Side-chain swaps in a nanobody against the arabinose operon regulatory protein

The target is the arabinose operon regulatory protein, or possibly one domain of it: MPNQDKNIKRSKEILTSYFAFLDQHIDDVVQGRVPEFMELNQIARELAVSHQHLSDTIQQETGHHPCHFYDEKIIDQAKKLLKETEVPIAQVAMQLTYDPSNFSKFFKKWTGQTPGNFRKSISDQ

The starting nanobody, numbered sequentially rather than by an antibody scheme: DVQLVESGGGLVQPGGSLRLSCAASGFTSDHFILGWFRQAPGKEREFIGSIDVEDGDPFYAVSEKGRFTISRDNSKNTLYLQMNSLRPEDTAVYYCAAGYGLGPAHSFDYWGQGTLVTVSS

Predicted starting complex, target first:
């Protein structure tokens, strides 16, 4: 049998590196240091793993495809921008490299409400 | 296994309409998406739009000008691309694709073989 403890440690290292990369990369996009989000195959190359190995590892460790966490972390940044600034919804979308219509659908799918309603609900509290 | 089979391509005159179909099977439920792409000769593959398997609201590429409509059959795992007012520039191989992610960072991991659409007089 392969050494399960060694495989588990390597899988958790890949997971940790992926989340850390996402946090930094999403911040780089939000701050304008890079012009657009990397595709998953580009991220896998930065982590020195194949796209398939990254996907298999994240699925095994979490039960989710890597893009689940990418979307989730982008949504977290969107929530932060909506809560902490007064910039128009369309500008939030464009800062995250979305067109506004797609951003509203994406945000509502993940949070259950439109970006506008989310911002209103925060200011009413 | 995810399987994607396109159909409905063919020769059509300028100004005509065509509906492409994609039969999809073997996918999982976690934010699974279906999409349409096309590749004209000598050009890069171009995103047209996508749809979440769990609901019927399509996402379209910013460059899409409203001549194409993406829809899904509720009782079947069939994705459609309705193309109206076709022009010679729409000549391409059209691909159905499947993957994950609802945002601009989505990943299309699975691809059909493509169906050729030729718009010519």
């Amino acid at each position: 049998m392969p050494n399960q403890d060694k495989n588990i440690k390597r899988s958790k290292e890949i997971l940790t590196s992926y989340f850390a990369f996402l946090d930094q990369h999403i911040d780089d996009v939000v701050q304008g240091r890079v012009p657009e989000f990397m595709e998953l195959n580009q991220i896998a190359r930065e982590l020195a793993v194949s796209h398939q190995h990254l996907s298999d590892t994240i699925q095994q460790e979490t039960g989710h495809h890597p893009c689940h966490f990418y979307d989730e972390k982008i949504i977290d940044q969107a929530k932060k921008l909506l809560k902490e600034t007064e910039v128009p919804i369309a500008q939030v979308a464009m800062q995250l490299t979305y067109d506004p219509s797609n951003f509203s659908k994406f945000f509502k799918k993940w949070t259950g409400q439109t970006p506008g309603n989310f911002r209103k609900s925060i200011s009413d509290q | 296994d995810v399987q994607l089979v396109e159909s409905g391509g063919g020769l059509v005159q300028p100004g005509g309409s065509l509906r492409l179909s994609c039969a999809a099977s073997g996918f999982t439920s976690d934010h699974f998406i279906l999409g349409w792409f096309r590749q004209a000769p000598g050009k890069e593959r171009e995103f047209i739009g996508s749809i979440d398997v769990e609901d019927g609201d399509p996402f379209y590429a910013v460059s899409e000008k409203g001549r194409f409509t993406i829809s899904r059959d509720n009782s079947k795992n069939t994705l459609y691309l309705q193309m109206n007012s076709l022009r010679p520039e729409d000549t391409a191989v059209y691909y159905c694709a499947a993957g994950y992610g609802l945002g601009p960072a989505h990943s299309f991991d699975y691809w059909g073989q493509g169906t050729l659409v030729t718009v010519s007089s």

Plausible as they may be, the structures and binding effects here are all computed, not measured.

Q: If D52→Y/V53→T/P58→Q were made, would binding to the target suffer?

A: No, binding is predicted to improve, and this variant becomes the template, the design on which further swaps are made. In CDR2, Y52 rests against target K109 where D52 formed a salt bridge. Q58 keeps the backbone hydrogen bond to target K105, and position 53 still has no steady partner. The pose shifts, adding salt bridges from binder D57 to target K109 and from binder R45 to target E39. No single swap can take the credit.

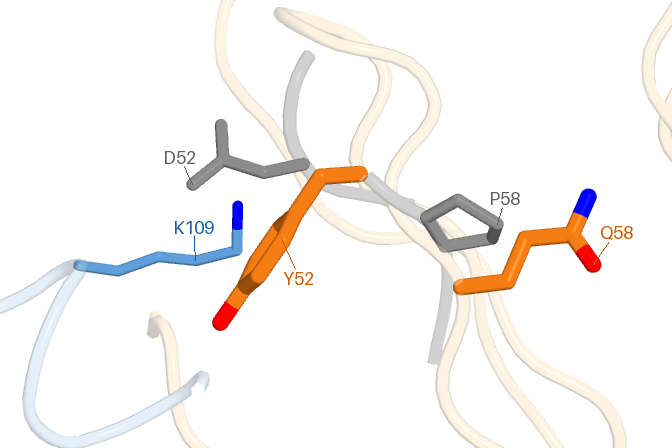
P58→Q and D52→Y beside target K109, with old side chains gray, new ones orange and target residues blue. In every panel, a dashed line is a polar contact in that particular model; a bond that most other predictions lack is treated as absent in the text.

Q: Would F59→Y/L102→G/D109→N make the binder better?

A: Probably not; it looks worse in the prediction. In CDR3, G102 keeps the backbone hydrogen bond to target D71 but loses leucine's packing against target F106, K109 and W110. Y59 lets go of target K109, and N109 moves from target H65 and C67 to L40 and H51. Stripping away nonpolar contact is a plausible cause, though the swaps aren't separated here.

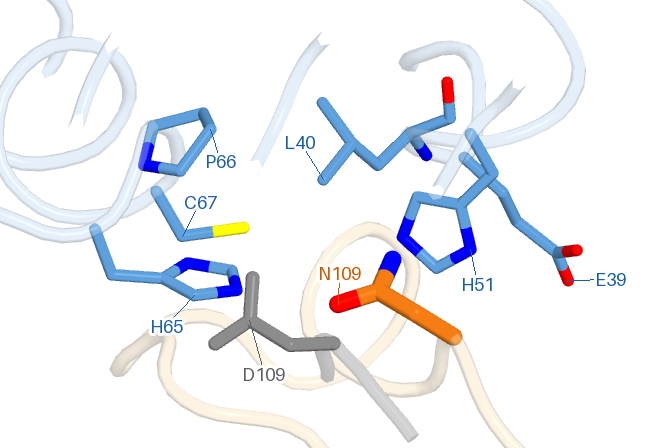
D109→N among target E39, L40, H51, H65, P66 and C67.

Q: Is F59→Y/G103→E/D109→S likely to make the binder stickier?

A: No, it is predicted to be less sticky. E103 lies against target Y98 and F106, without glycine's backbone hydrogen bond to target D71, while binder P104 loses those same rings. An acid may be a poor substitute for proline on an aromatic surface. Y59 again loses target K109, and S109 leaves target H65 and C67 for H51.

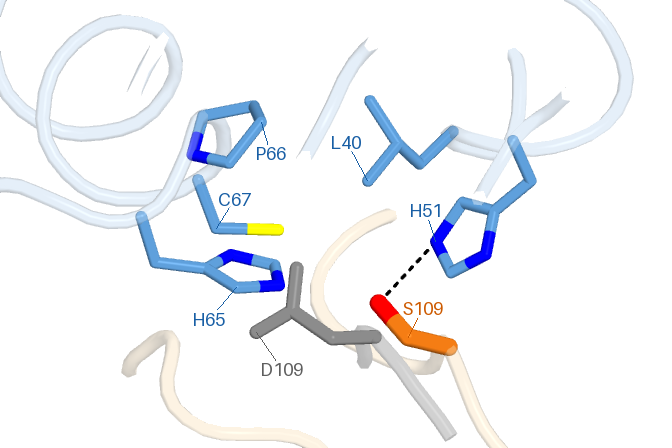
D109→S with target L40, H51, H65, P66 and C67.

Q: Any binding benefit from D57→N/S107→G/F108→N?

A: None; it's a predicted liability. Neutral N57 only grazes target K109, where aspartate made a salt bridge. G107 gives up serine's contact with target C67 and hydrogen bond to target D71, while position 108 stays peripheral. The pose also shifts, and the lost polar links may outweigh the new contacts that CDR3 finds.

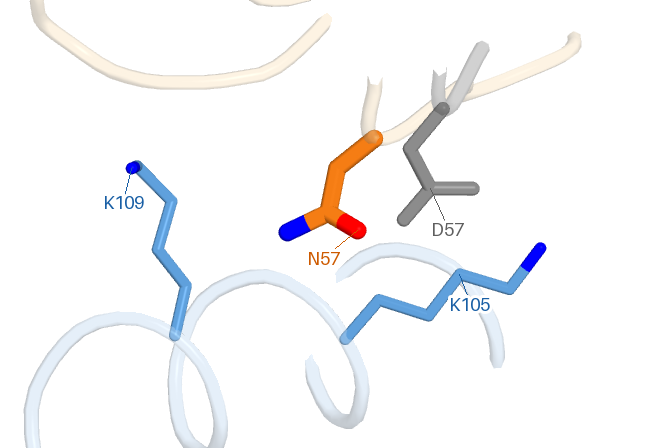
D57→N near target K105 and K109.

Q: If Y52→D were made, would binding suffer?

A: No, modelled binding actually improves, making this the new template. The restored aspartate still lies against target K109 and adds a salt bridge, suggesting that this lysine is better served by an opposite charge than by a ring. Binder F59 also regains target F106, and binder P104 regains target F37. Only V53→T/P58→Q now differs from the start, so that pair is beneficial without the tyrosine.

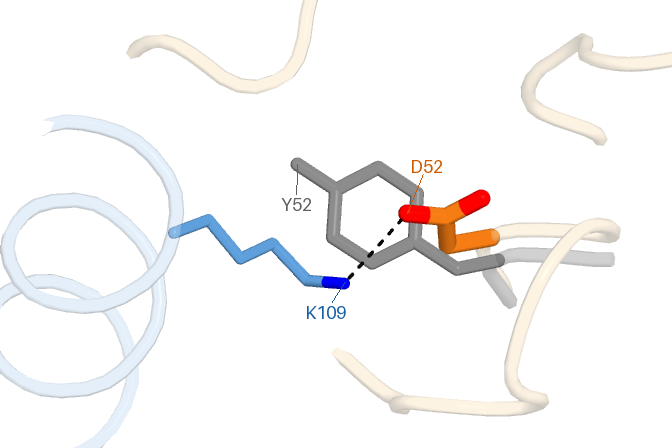
Y52→D next to target K109.

Q: Would L102→R/G103→Y/P104→Y improve the binder?

A: Probably not; the prediction is far worse. R102 puts a positive charge close to target K109, where leucine had packed. Y103 presses on target D71 and F106 but lacks the backbone bond to D71. Y104 merely brushes target T97, abandoning proline's seat on target F37, I74 and Y98. Charge repulsion and excess bulk probably both contribute.

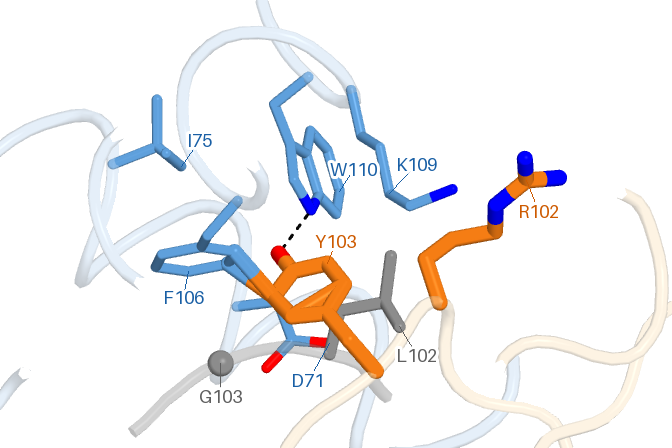
G103→Y and L102→R with target D71, I75, F106, K109 and W110, the old binder overlaid on the new pose.

Q: Is F32→L/P104→G/S107→T likely to tighten the binder's grip?

A: No, the expected grip is weaker. G104 has no side chain to replace proline against target F37, I74 and Y98. T107 sits against target C67, giving up serine's hydrogen bond to the backbone of target L40. Position 32, in CDR1, makes no lasting contact either way, so the CDR3 swaps are the likelier causes.

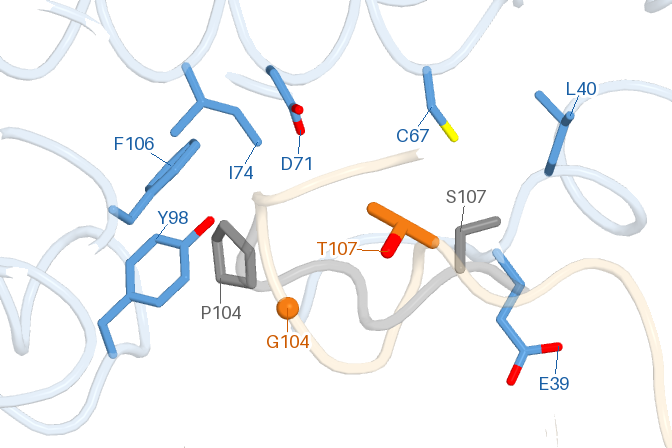
P104→G and S107→T amid target E39, L40, C67, D71, I74, Y98 and F106.

Q: Does F59→D/S107→G bring any binding benefit?

A: None; it's predicted to be a large liability. F59 spreads across target N102, K105, F106 and K109, whereas D59 offers only a salt bridge to K105. G107 falls out of contact, the pose shifts, and binder Q58 and Y60 lose their backbone hydrogen bonds. A new charge pair apparently cannot repay all of that.

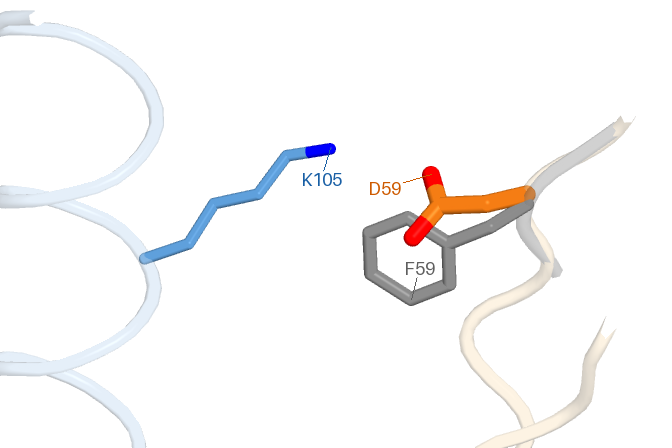
F59→D beside target K105, with the old binder superimposed on the new pose.

Q: If S107→L were made, would binding suffer?

A: Yes, predicted binding suffers badly. Serine tucks against target E39 and L40 and hydrogen-bonds to the L40 backbone. Leucine has no hydroxyl and lies against target C67 and Y70 instead, while binder F59 loses target F106. This lone swap suggests that a small hydrogen-bonding side chain is worth more here than extra nonpolar surface.

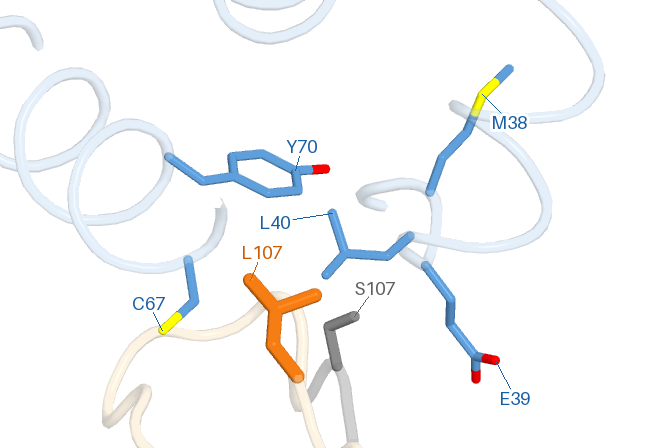
S107→L with target M38, E39, L40, C67 and Y70.

Q: Would F108→W make a better binder?

A: Probably not; it looks far worse in the model. Both rings only skim target H51, so the local contacts don't explain the drop. Farther off, binder Q58 loses its backbone bond to target K105, and binder F59 loses target F106 and K109. The larger ring may indirectly alter how the nanobody sits.

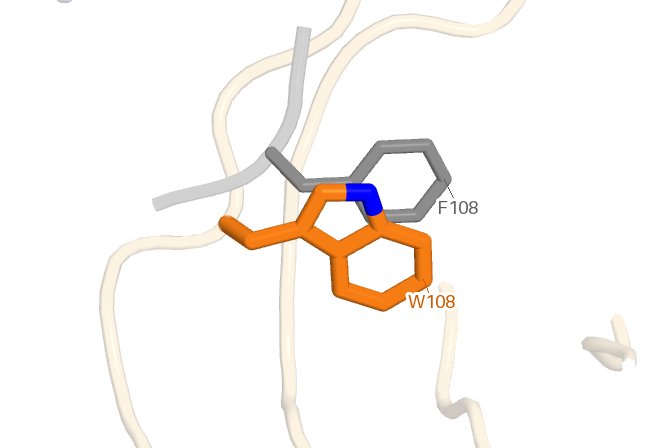
F108→W, with no target residue near enough to draw.

Q: Is F59→V/Y100→F/G101→K likely to make the binder stickier?

A: No, it is predicted to be far less sticky, and no reliable bound arrangement emerges. In the template, F59 covers the target helix around K105, Y100 leans on target H65, and G101 lies at the edge of target C67 and D71. Valine might cover too little and lysine might crowd the loop, but there are no trustworthy new contacts to check.

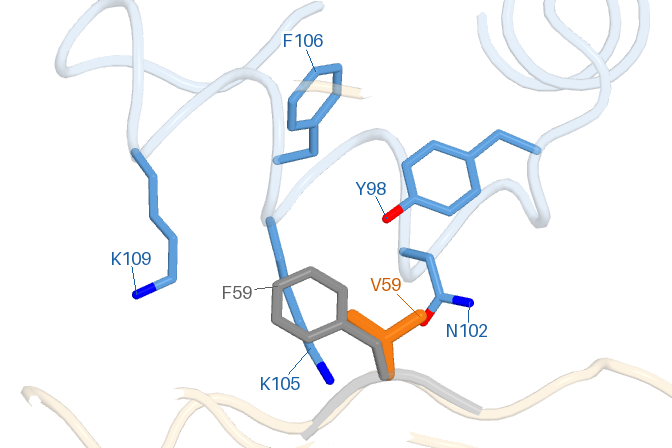
F59→V with target Y98, N102, K105, F106 and K109, the variant placed on the template's pose.

Q: Any gain in binding from Y100→T/D109→E?

A: None; the computed penalty is large. T100 replaces ring packing on target H65 with a hydrogen bond. The longer E109 keeps its hydrogen bond to that histidine but now packs against target H51. Binder S107 also loses target E39 and its bond to the target L40 backbone. Keeping hydrogen bonds to H65 seems not to be enough.

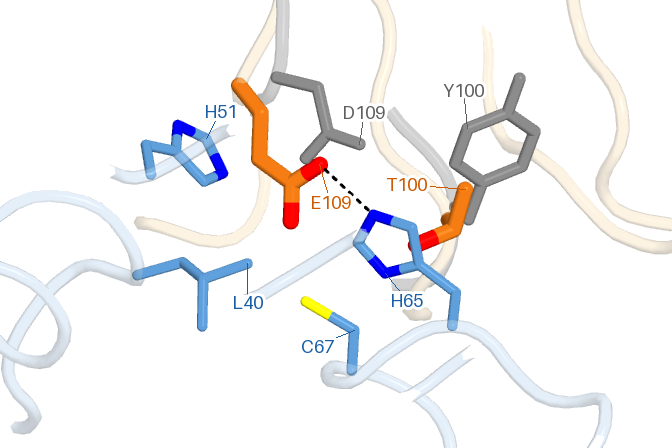
D109→E and Y100→T near target L40, H51, H65 and C67.

Q: With F59→R/L102→F, would binding suffer?

A: Yes, severely in the prediction, which cannot place the binder with confidence. The template's F59 and L102 both lie against target F106 and K109. Arginine would bring positive charge toward target K105 and K109, and a rigid phenylalanine may not fit leucine's space. Either could be responsible.

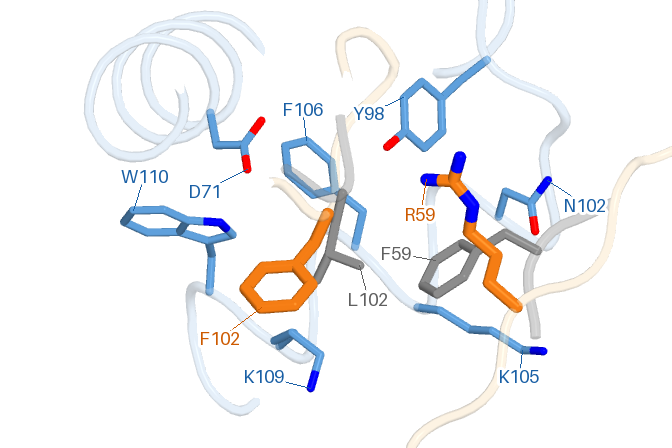
L102→F and F59→R with target D71, Y98, N102, K105, F106, K109 and W110.

Q: Would L102→E make the binder better?

A: Probably not; it is predicted to be far worse, with no dependable pose. Leucine nestles against target F106 and K109 while its backbone bonds to target D71 and Y98. Glutamate could in principle pair with the lysine, but it would also put a charge beside an aromatic ring and near acidic D71. The site appears to need a nonpolar side chain.

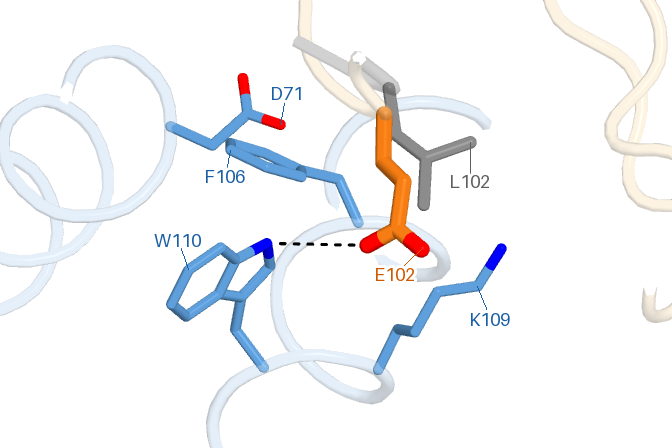
L102→E among target D71, F106, K109 and W110.

Q: Is P104→G alone likely to make the binder stickier?

A: No, the model has it less sticky. Proline's contacts with target F37, I74 and Y98 vanish, and glycine makes no steady ones of its own. Binder H106 picks up target F37, but binder A105 loses target Y70. Proline probably both fills a hydrophobic patch and stiffens the loop, and its loss may also explain F32→L/P104→G/S107→T.

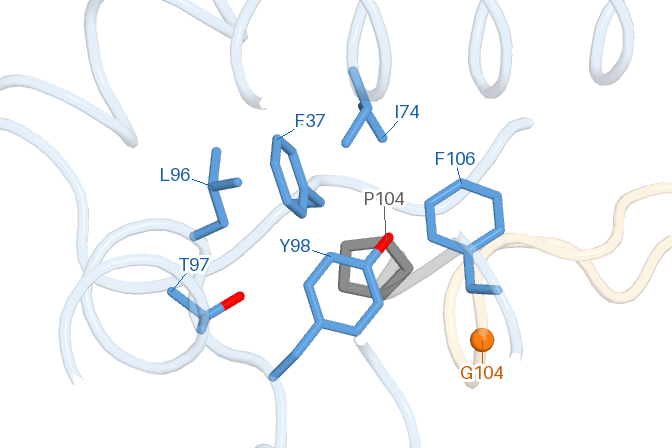
P104→G with target F37, I74, L96, T97, Y98 and F106.

Q: Any binding benefit from D57→G?

A: None; it's a major predicted liability. Aspartate both lies against target K109 and forms a salt bridge with it, and glycine does neither. Binder F59 loses that lysine too. Binder E54 gains a salt bridge to it without rescuing the variant, which suggests that the acid's placement matters, or that glycine loosens CDR2.

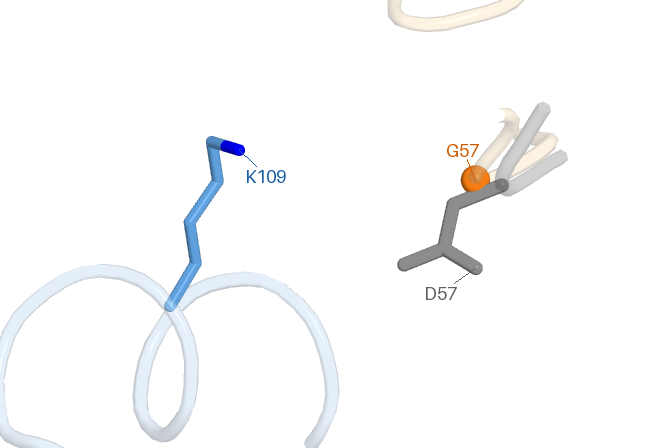
D57→G beside target K109.

Q: If Q58→T/F108→M were made, would binding suffer?

A: No, binding is expected to improve, and both swaps join the template. T58 keeps the backbone hydrogen bond to target K105, and M108 only grazes target H51, as phenylalanine did. Framework R45 regains its salt bridge to target E39, while binder S107 loses contact with that glutamate. The swapped residues' own contacts don't explain the gain, and neither swap can be credited alone.

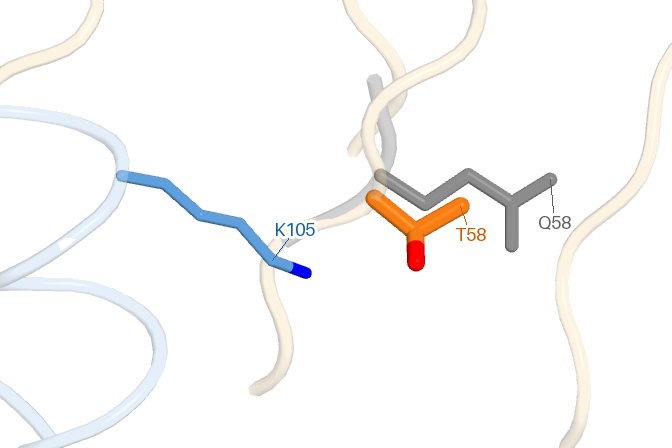
Q58→T next to target K105.

The best design overall carries V53→T/P58→T/F108→M. It ranks far above the start and has a confidently predicted interface.

Its sequence is: DVQLVESGGGLVQPGGSLRLSCAASGFTSDHFILGWFRQAPGKEREFIGSIDTEDGDTFYAVSEKGRFTISRDNSKNTLYLQMNSLRPEDTAVYYCAAGYGLGPAHSMDYWGQGTLVTVSS

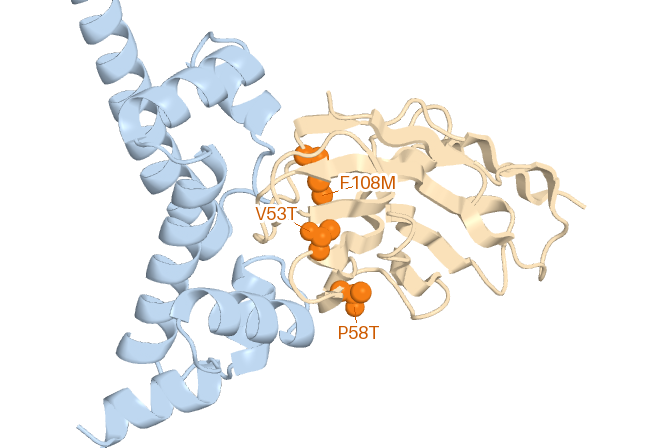
The whole final complex, with the target pale blue, the binder pale orange and side chains that differ from the start as orange spheres.

So what does this target want from a binder? Around target K109, the predictions favor acidic CDR2 side chains. Binder D52, D55 and D57 all form salt bridges to it, and single swaps support aspartate at 52 and 57. Next door they favor phenylalanine at binder position 59, lying across target N102, K105 and K109. Every variant that replaces it fares worse, though always with other swaps present. Binder positions 58 and 60 hold the same helix through backbone bonds, which may be why 58 accepts different side chains.

In CDR3, the predictions favor nonpolar L102 against target F106, tiny G103 beside target D71, and P104 on target F37, I74 and Y98. Small, polar S107 suits the backbone of target L40, and binder Y100 and D109 are best kept together at target H65.

The changes to avoid are charge at binder position 102, bulk at 107, glycine at 57 or 104, and tryptophan at 108. The predicted gains over the start come from positions whose side chains do little directly at the interface, with the main contact residues left in place.